Target, bacterial phosphoribosylglycinamide formyltransferase 1: MVLKKPFNICVFSSGGGGNFQSLLDHQPSIGYSITQLICDRECGAVERANRHAVPVAVVTRGEDDQDSFFERIERHIPQDSDLLVLAGFMPILPKAFCSRWSGMIINTHPSLLPKYGGKGMYGVRVQEAVLANSETRAGCTVHFVTEVIDGGAIILQSSIEVRPHESAWDLGGRVFLEENKLLPQAIKKLMDTMPVK

Starting nanobody: QVQLQESGGGLVQAGGSLRLSCTTSGRTSDIWAMSWFRQAPGEEREFVGAIILGSGKTYYADSVKGRFTISRDNAKNTFYLQMNSLKTEDTAVYYCAATVLRSGSPDGLERYWGQGTQVTVSS

The site centres on the target's last helix (Lys189, Leu190, Thr193) and the tail after it (Met194 to Val196). Around these lie Asp82, a loop carrying Gly103 and Met104, and a patch formed by Phe144, Ala153 and Ile154. Numbering runs sequentially along each chain, without an antibody scheme. Every structure and binding effect described here is computed, not measured. Each mutant is made from, and compared with, the best design so far, called the template.

What does Y59R do? The binder's Tyr59, in CDR2, hydrogen-bonds to target Asp82 and lies against Lys5, Met194 and Val196.

Prediction: The modelled interface deteriorates. Arg59 forms a salt bridge with Asp82, but the pose shifts, binder Lys57 loses its own bridge to that residue, and a backbone hydrogen bond to target Ile154 disappears. The new charge pair probably just displaces an existing one, at the cost of the ring's packing.

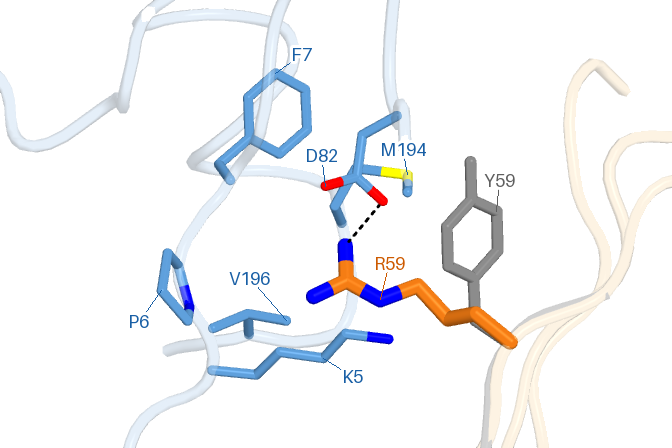
Y59R near target Asp82, Met194 and Val196, with the old binder laid onto the new pose (old side chain gray, new orange, target blue). Each close-up shows one of several predicted models, with close polar atoms joined by dashes; the discussion ignores those that don't recur across predictions.

How about G54S? This CDR2 glycine only grazes target Ser102 and Met104.

Prediction: A predicted gain, and the mutant becomes the template. Ser54 rests against target Gly103 and Met104, although binder Asp62 loses a salt bridge to target Lys4. A small side chain seems to fill spare room beside the loop.

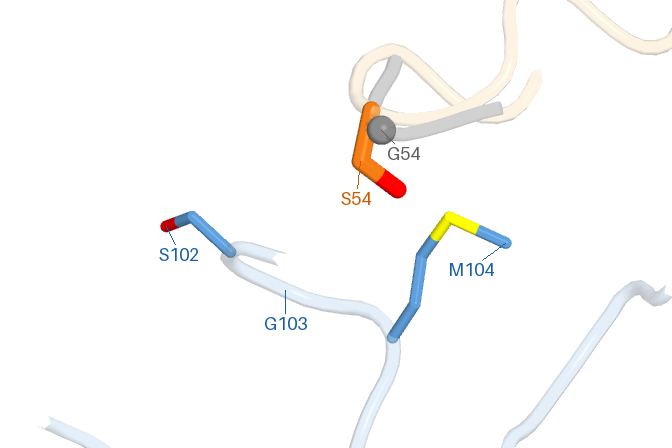
G54S beside target Ser102, Gly103 and Met104.

Does S105E matter? Ser105, in CDR3, makes marginal contact with target Ile154.

Prediction: Predicted binding is essentially unchanged, so the template keeps serine. Glutamate is just as loosely engaged with Ile154, suggesting that its charge finds no partner.

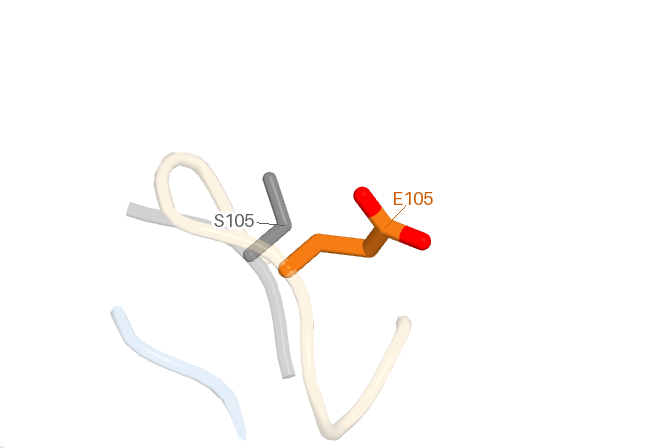
S105E, with no target residue close enough to draw.

What happens with L109Y? Leu109, in CDR3, nestles against Lys189 and Leu190 on the target's helix.

Prediction: The change is expected to reduce affinity sharply, and the nanobody no longer has a reliable placement. A rigid aromatic ring may be too bulky for the space leucine occupies.

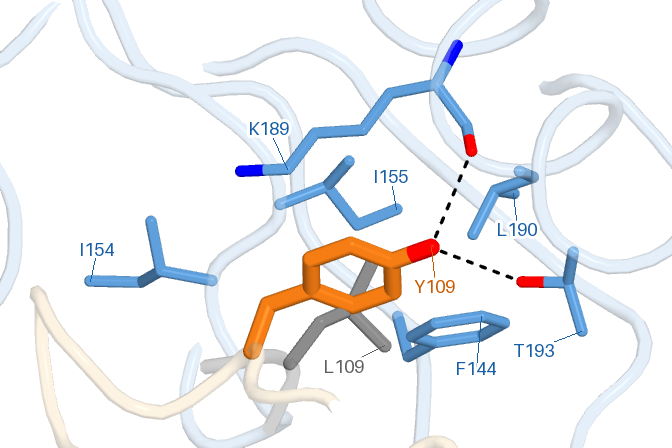
L109Y among target Phe144, Lys189, Leu190 and Thr193.

How does Y59M fare? In the template, Tyr59 hydrogen-bonds to target Asp82 and covers Met194 and Val196.

Prediction: A large predicted loss, with the binding geometry left uncertain. Methionine is hydrophobic, but it offers neither a flat ring nor a hydroxyl for Asp82, which may explain the result.

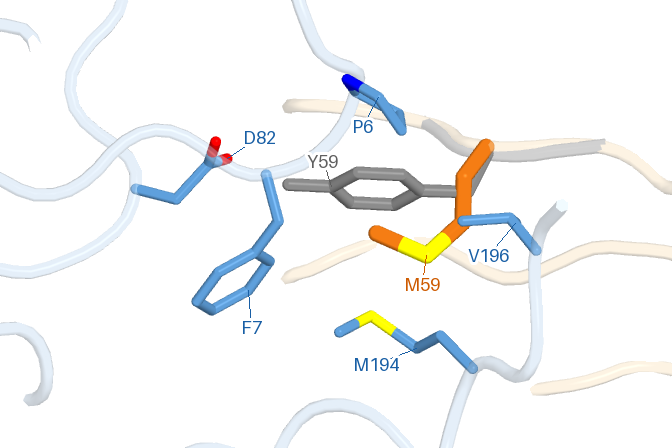
Y59M laid onto the earlier design's pose, near target Asp82, Met194 and Val196.

What does reversing a charge with R111E do? Arg111, in CDR3, leans on target Thr193 and hydrogen-bonds to its backbone.

Prediction: The modelled interface improves, and the change is carried forward. Glu111 has no lasting target contact. Elsewhere, binder Ile52 picks up target Phe7, while binder Ser55 leaves target Met104. These contacts do not readily explain the gain.

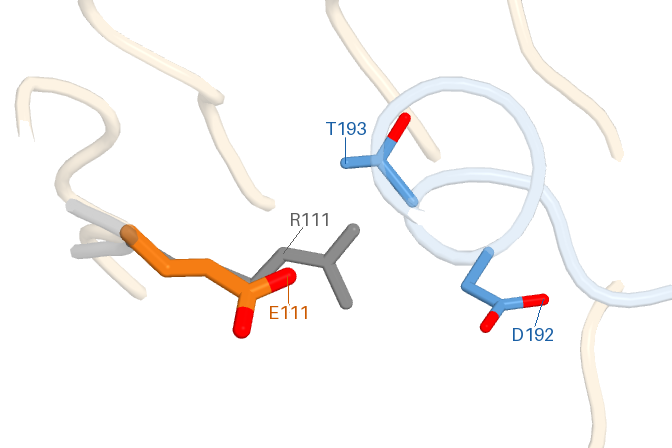
R111E near target Asp192 and Thr193.

And S103P? The binder's Ser103, in CDR3, skims the target loop from Gly151 to Ala153.

Prediction: Predicted binding is weaker. Proline skims the same residues, while binder Ile52 loses target Phe7 and binder Ser55 regains Met104. Proline restricts the backbone and lacks serine's hydrogen-bond donors, and either difference could disturb CDR3.

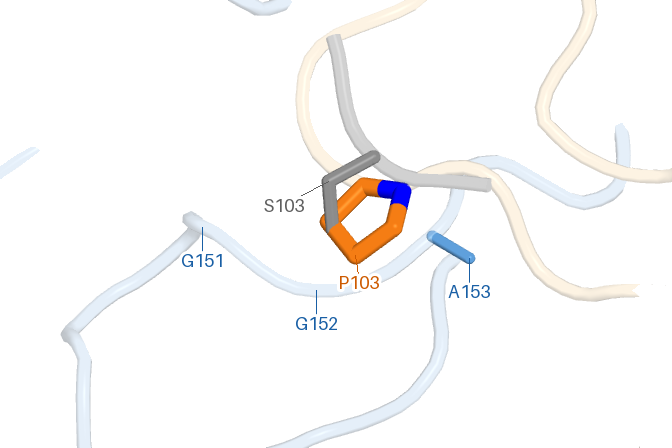
S103P beside target Gly151, Gly152 and Ala153.

What comes of T99V? Thr99, in CDR3, sits against target Thr193.

Prediction: The modelled interface deteriorates badly, and no dependable pose emerges. Valine has nearly the same shape, with a methyl replacing the hydroxyl, so that polar group probably matters, perhaps in supporting the loop.

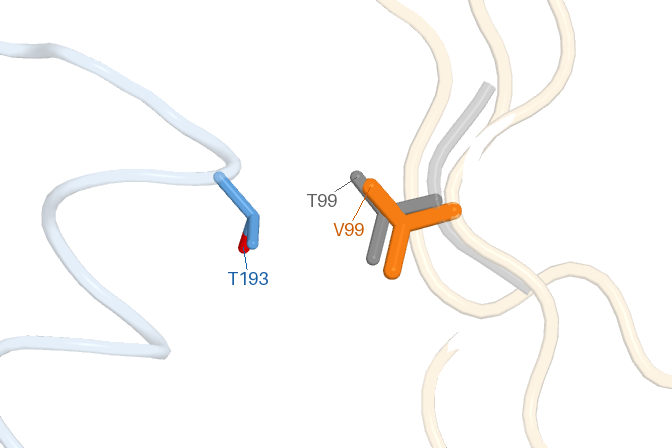
T99V next to target Thr193.

What about L109F? The template's Leu109 still contacts target Lys189 and Leu190.

Prediction: Predicted binding is much weaker, and the complex cannot be modelled with confidence. Phenylalanine fares like tyrosine, which points to the ring's size or shape as the problem, more than tyrosine's hydroxyl.

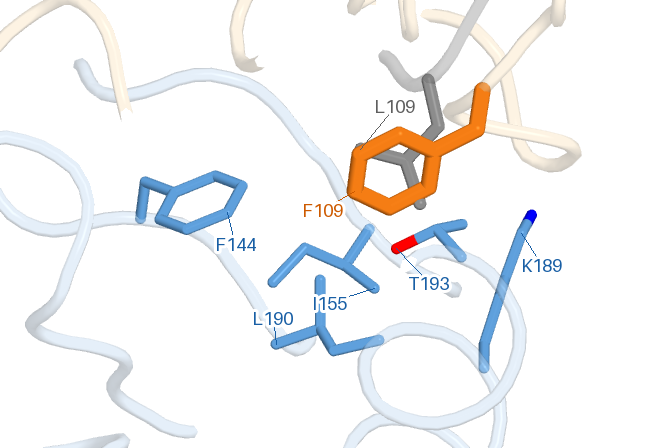
L109F among target Phe144, Ile155, Lys189 and Leu190.

How does D107V turn out? Asp107, in CDR3, forms a salt bridge with target Lys189.

Prediction: This is expected to reduce affinity greatly. The mutant's position on the target is unresolved, but valine cannot pair with lysine, so the missing bridge is a likely cause.

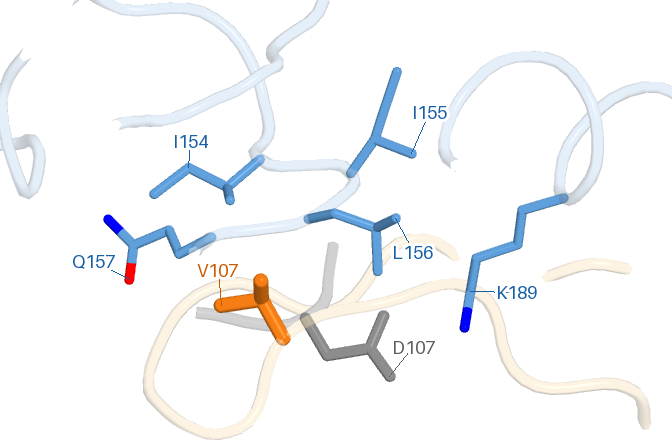
D107V near target Ile154, Gln157 and Lys189.

What does I52R bring? Ile52, in CDR2, makes hydrophobic contact with target Phe7 and Met194.

Prediction: The change is expected to enhance affinity, and it joins the template. Arg52 stays against Met194 and hydrogen-bonds to the backbone of target Asp82 and Gly103. Binder Ser103 also gains a bond to the backbone of target Gly151, while binder Tyr59 loses target Lys5. Arginine appears to do two jobs, packing with its hydrocarbon stem while its tip reaches backbone carbonyls.

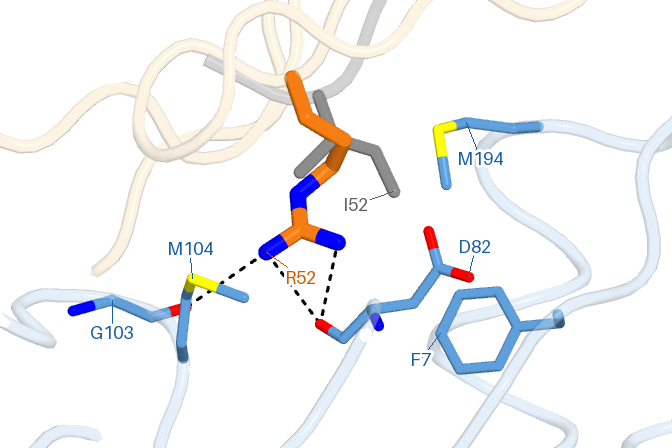
I52R among target Phe7, Asp82, Gly103 and Met194.

What follows from W32Y? Trp32, in CDR1, touches target Leu83, Gly103, Phe144 and Leu190 and hydrogen-bonds to Thr193.

Prediction: A steep predicted loss, without a trustworthy pose. Tyrosine's smaller ring probably cannot span this hydrophobic patch while also placing a hydrogen-bond donor where tryptophan does.

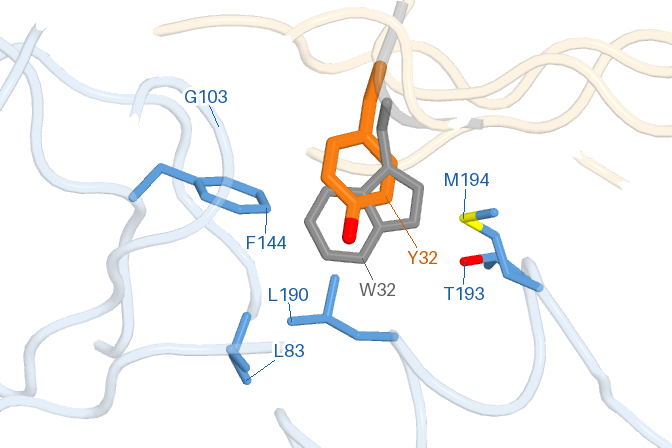
W32Y among target Leu83, Phe144, Leu190 and Thr193.

How does T99D compare? In the current template, Thr99 only brushes target Thr193.

Prediction: Predicted binding is far weaker, and the docking is uncertain. So light a contact does not account for this. Together with valine, the result suggests that the position needs a side chain that is polar but uncharged.

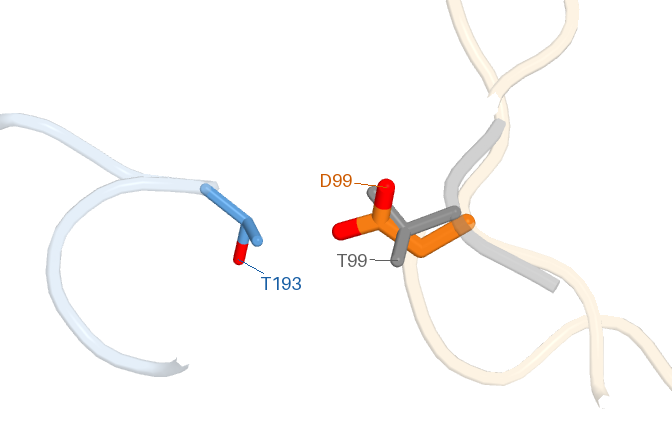
T99D laid onto the earlier design's pose, beside target Thr193.

What is the effect of S54R? The binder's Ser54 lies against target Met104.

Prediction: The modelled interface deteriorates severely. Arg54 keeps the Met104 contact and adds hydrogen bonds to the backbone of target Ser99 and Arg100, and binder Trp32 reaches target Phe7. However, binder Arg52 loses its bond to target Gly103. A second long, positive side chain may crowd or repel the first, outweighing the added bonds.

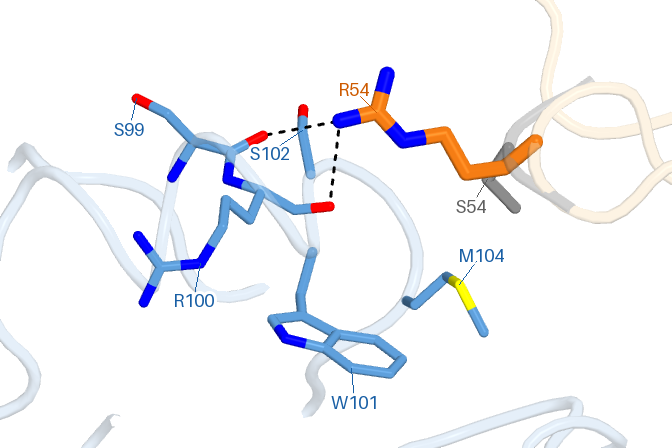
S54R near target Ser99, Arg100 and Met104.

Where does Y59F lead? The binder's Tyr59 gives its hydroxyl to target Asp82 and its ring to Met194 and Val196.

Prediction: A large predicted loss, with no well-defined complex. Only the hydroxyl is removed, so its hydrogen bond to Asp82 is likely central to tyrosine's role.

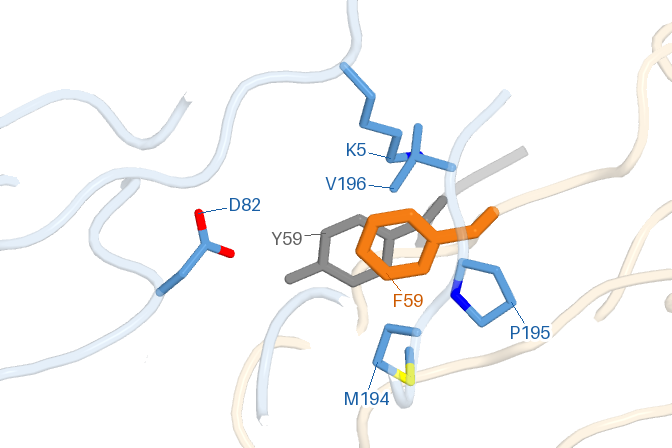
Y59F near target Asp82, Met194 and Val196.

What does S35V do? Ser35, in CDR1, is just within reach of target Thr193 and Met194.

Prediction: Predicted binding is much weaker, and the nanobody cannot be placed reliably. Serine's faint contacts offer little explanation, though a branched, nonpolar side chain might disturb the nanobody's own packing.

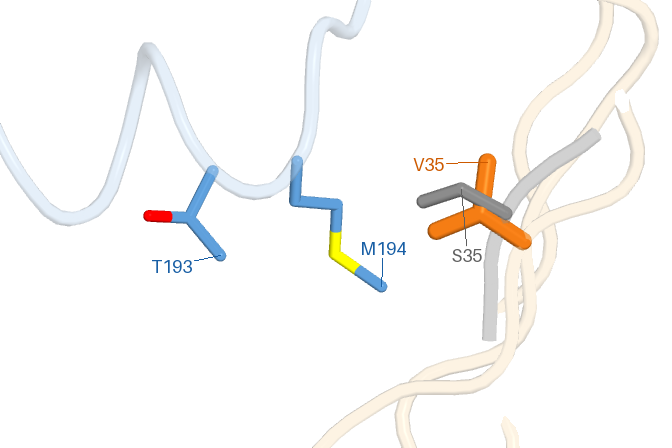
S35V beside target Thr193 and Met194.

The best design is G54S+R111E+I52R, with a confidently modelled interface and predicted binding far stronger than at the start.

Its sequence: QVQLQESGGGLVQAGGSLRLSCTTSGRTSDIWAMSWFRQAPGEEREFVGAIRLSSGKTYYADSVKGRFTISRDNAKNTFYLQMNSLKTEDTAVYYCAATVLRSGSPDGLEEYWGQGTQVTVSS

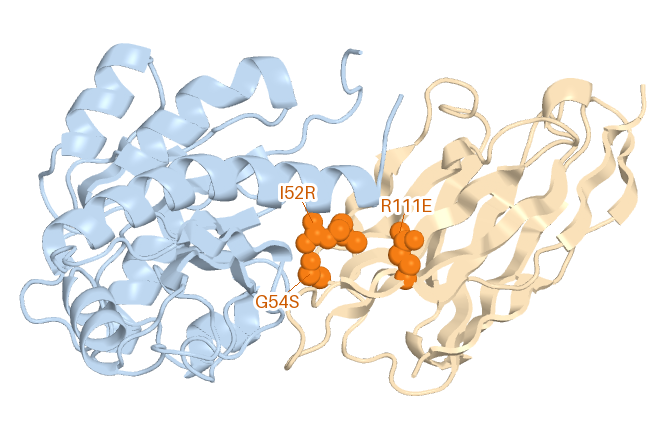
The whole final complex, with the target pale blue, the binder pale orange and the side chains changed by G54S+R111E+I52R as orange spheres.

So what does this target want? The predictions favor hydrophobic packing around its last helix and tail, held in place by well-aimed polar groups. On the binder, that means tryptophan at 32 for the patch around target Phe144 and Leu190, leucine at 109 against the helix, and aspartate at 107 opposite Lys189. Position 59 does best with tyrosine, whose ring meets the tail while its hydroxyl reaches Asp82. The binder's Phe37 and Phe47 also cover the tail, and its Leu101 and Gly108 meet target Ala153 and Ile154 respectively, though no mutant tests these four.

In CDR2, the predictions favor arginine at 52 to reach the target's backbone, with a small serine nearby at 54. In CDR3, they prefer glutamate to arginine at 111, for unclear reasons, and accept either serine or glutamate at 105.

The changes they disfavor on the binder are aromatic rings at 109, a smaller ring at 32, loss of the hydroxyl at 59, valine at 107, proline at 103 and arginine at 54 alongside Arg52. They also favor keeping Ser35 and Thr99: both hardly touch the target, yet every replacement tried brings a large predicted loss.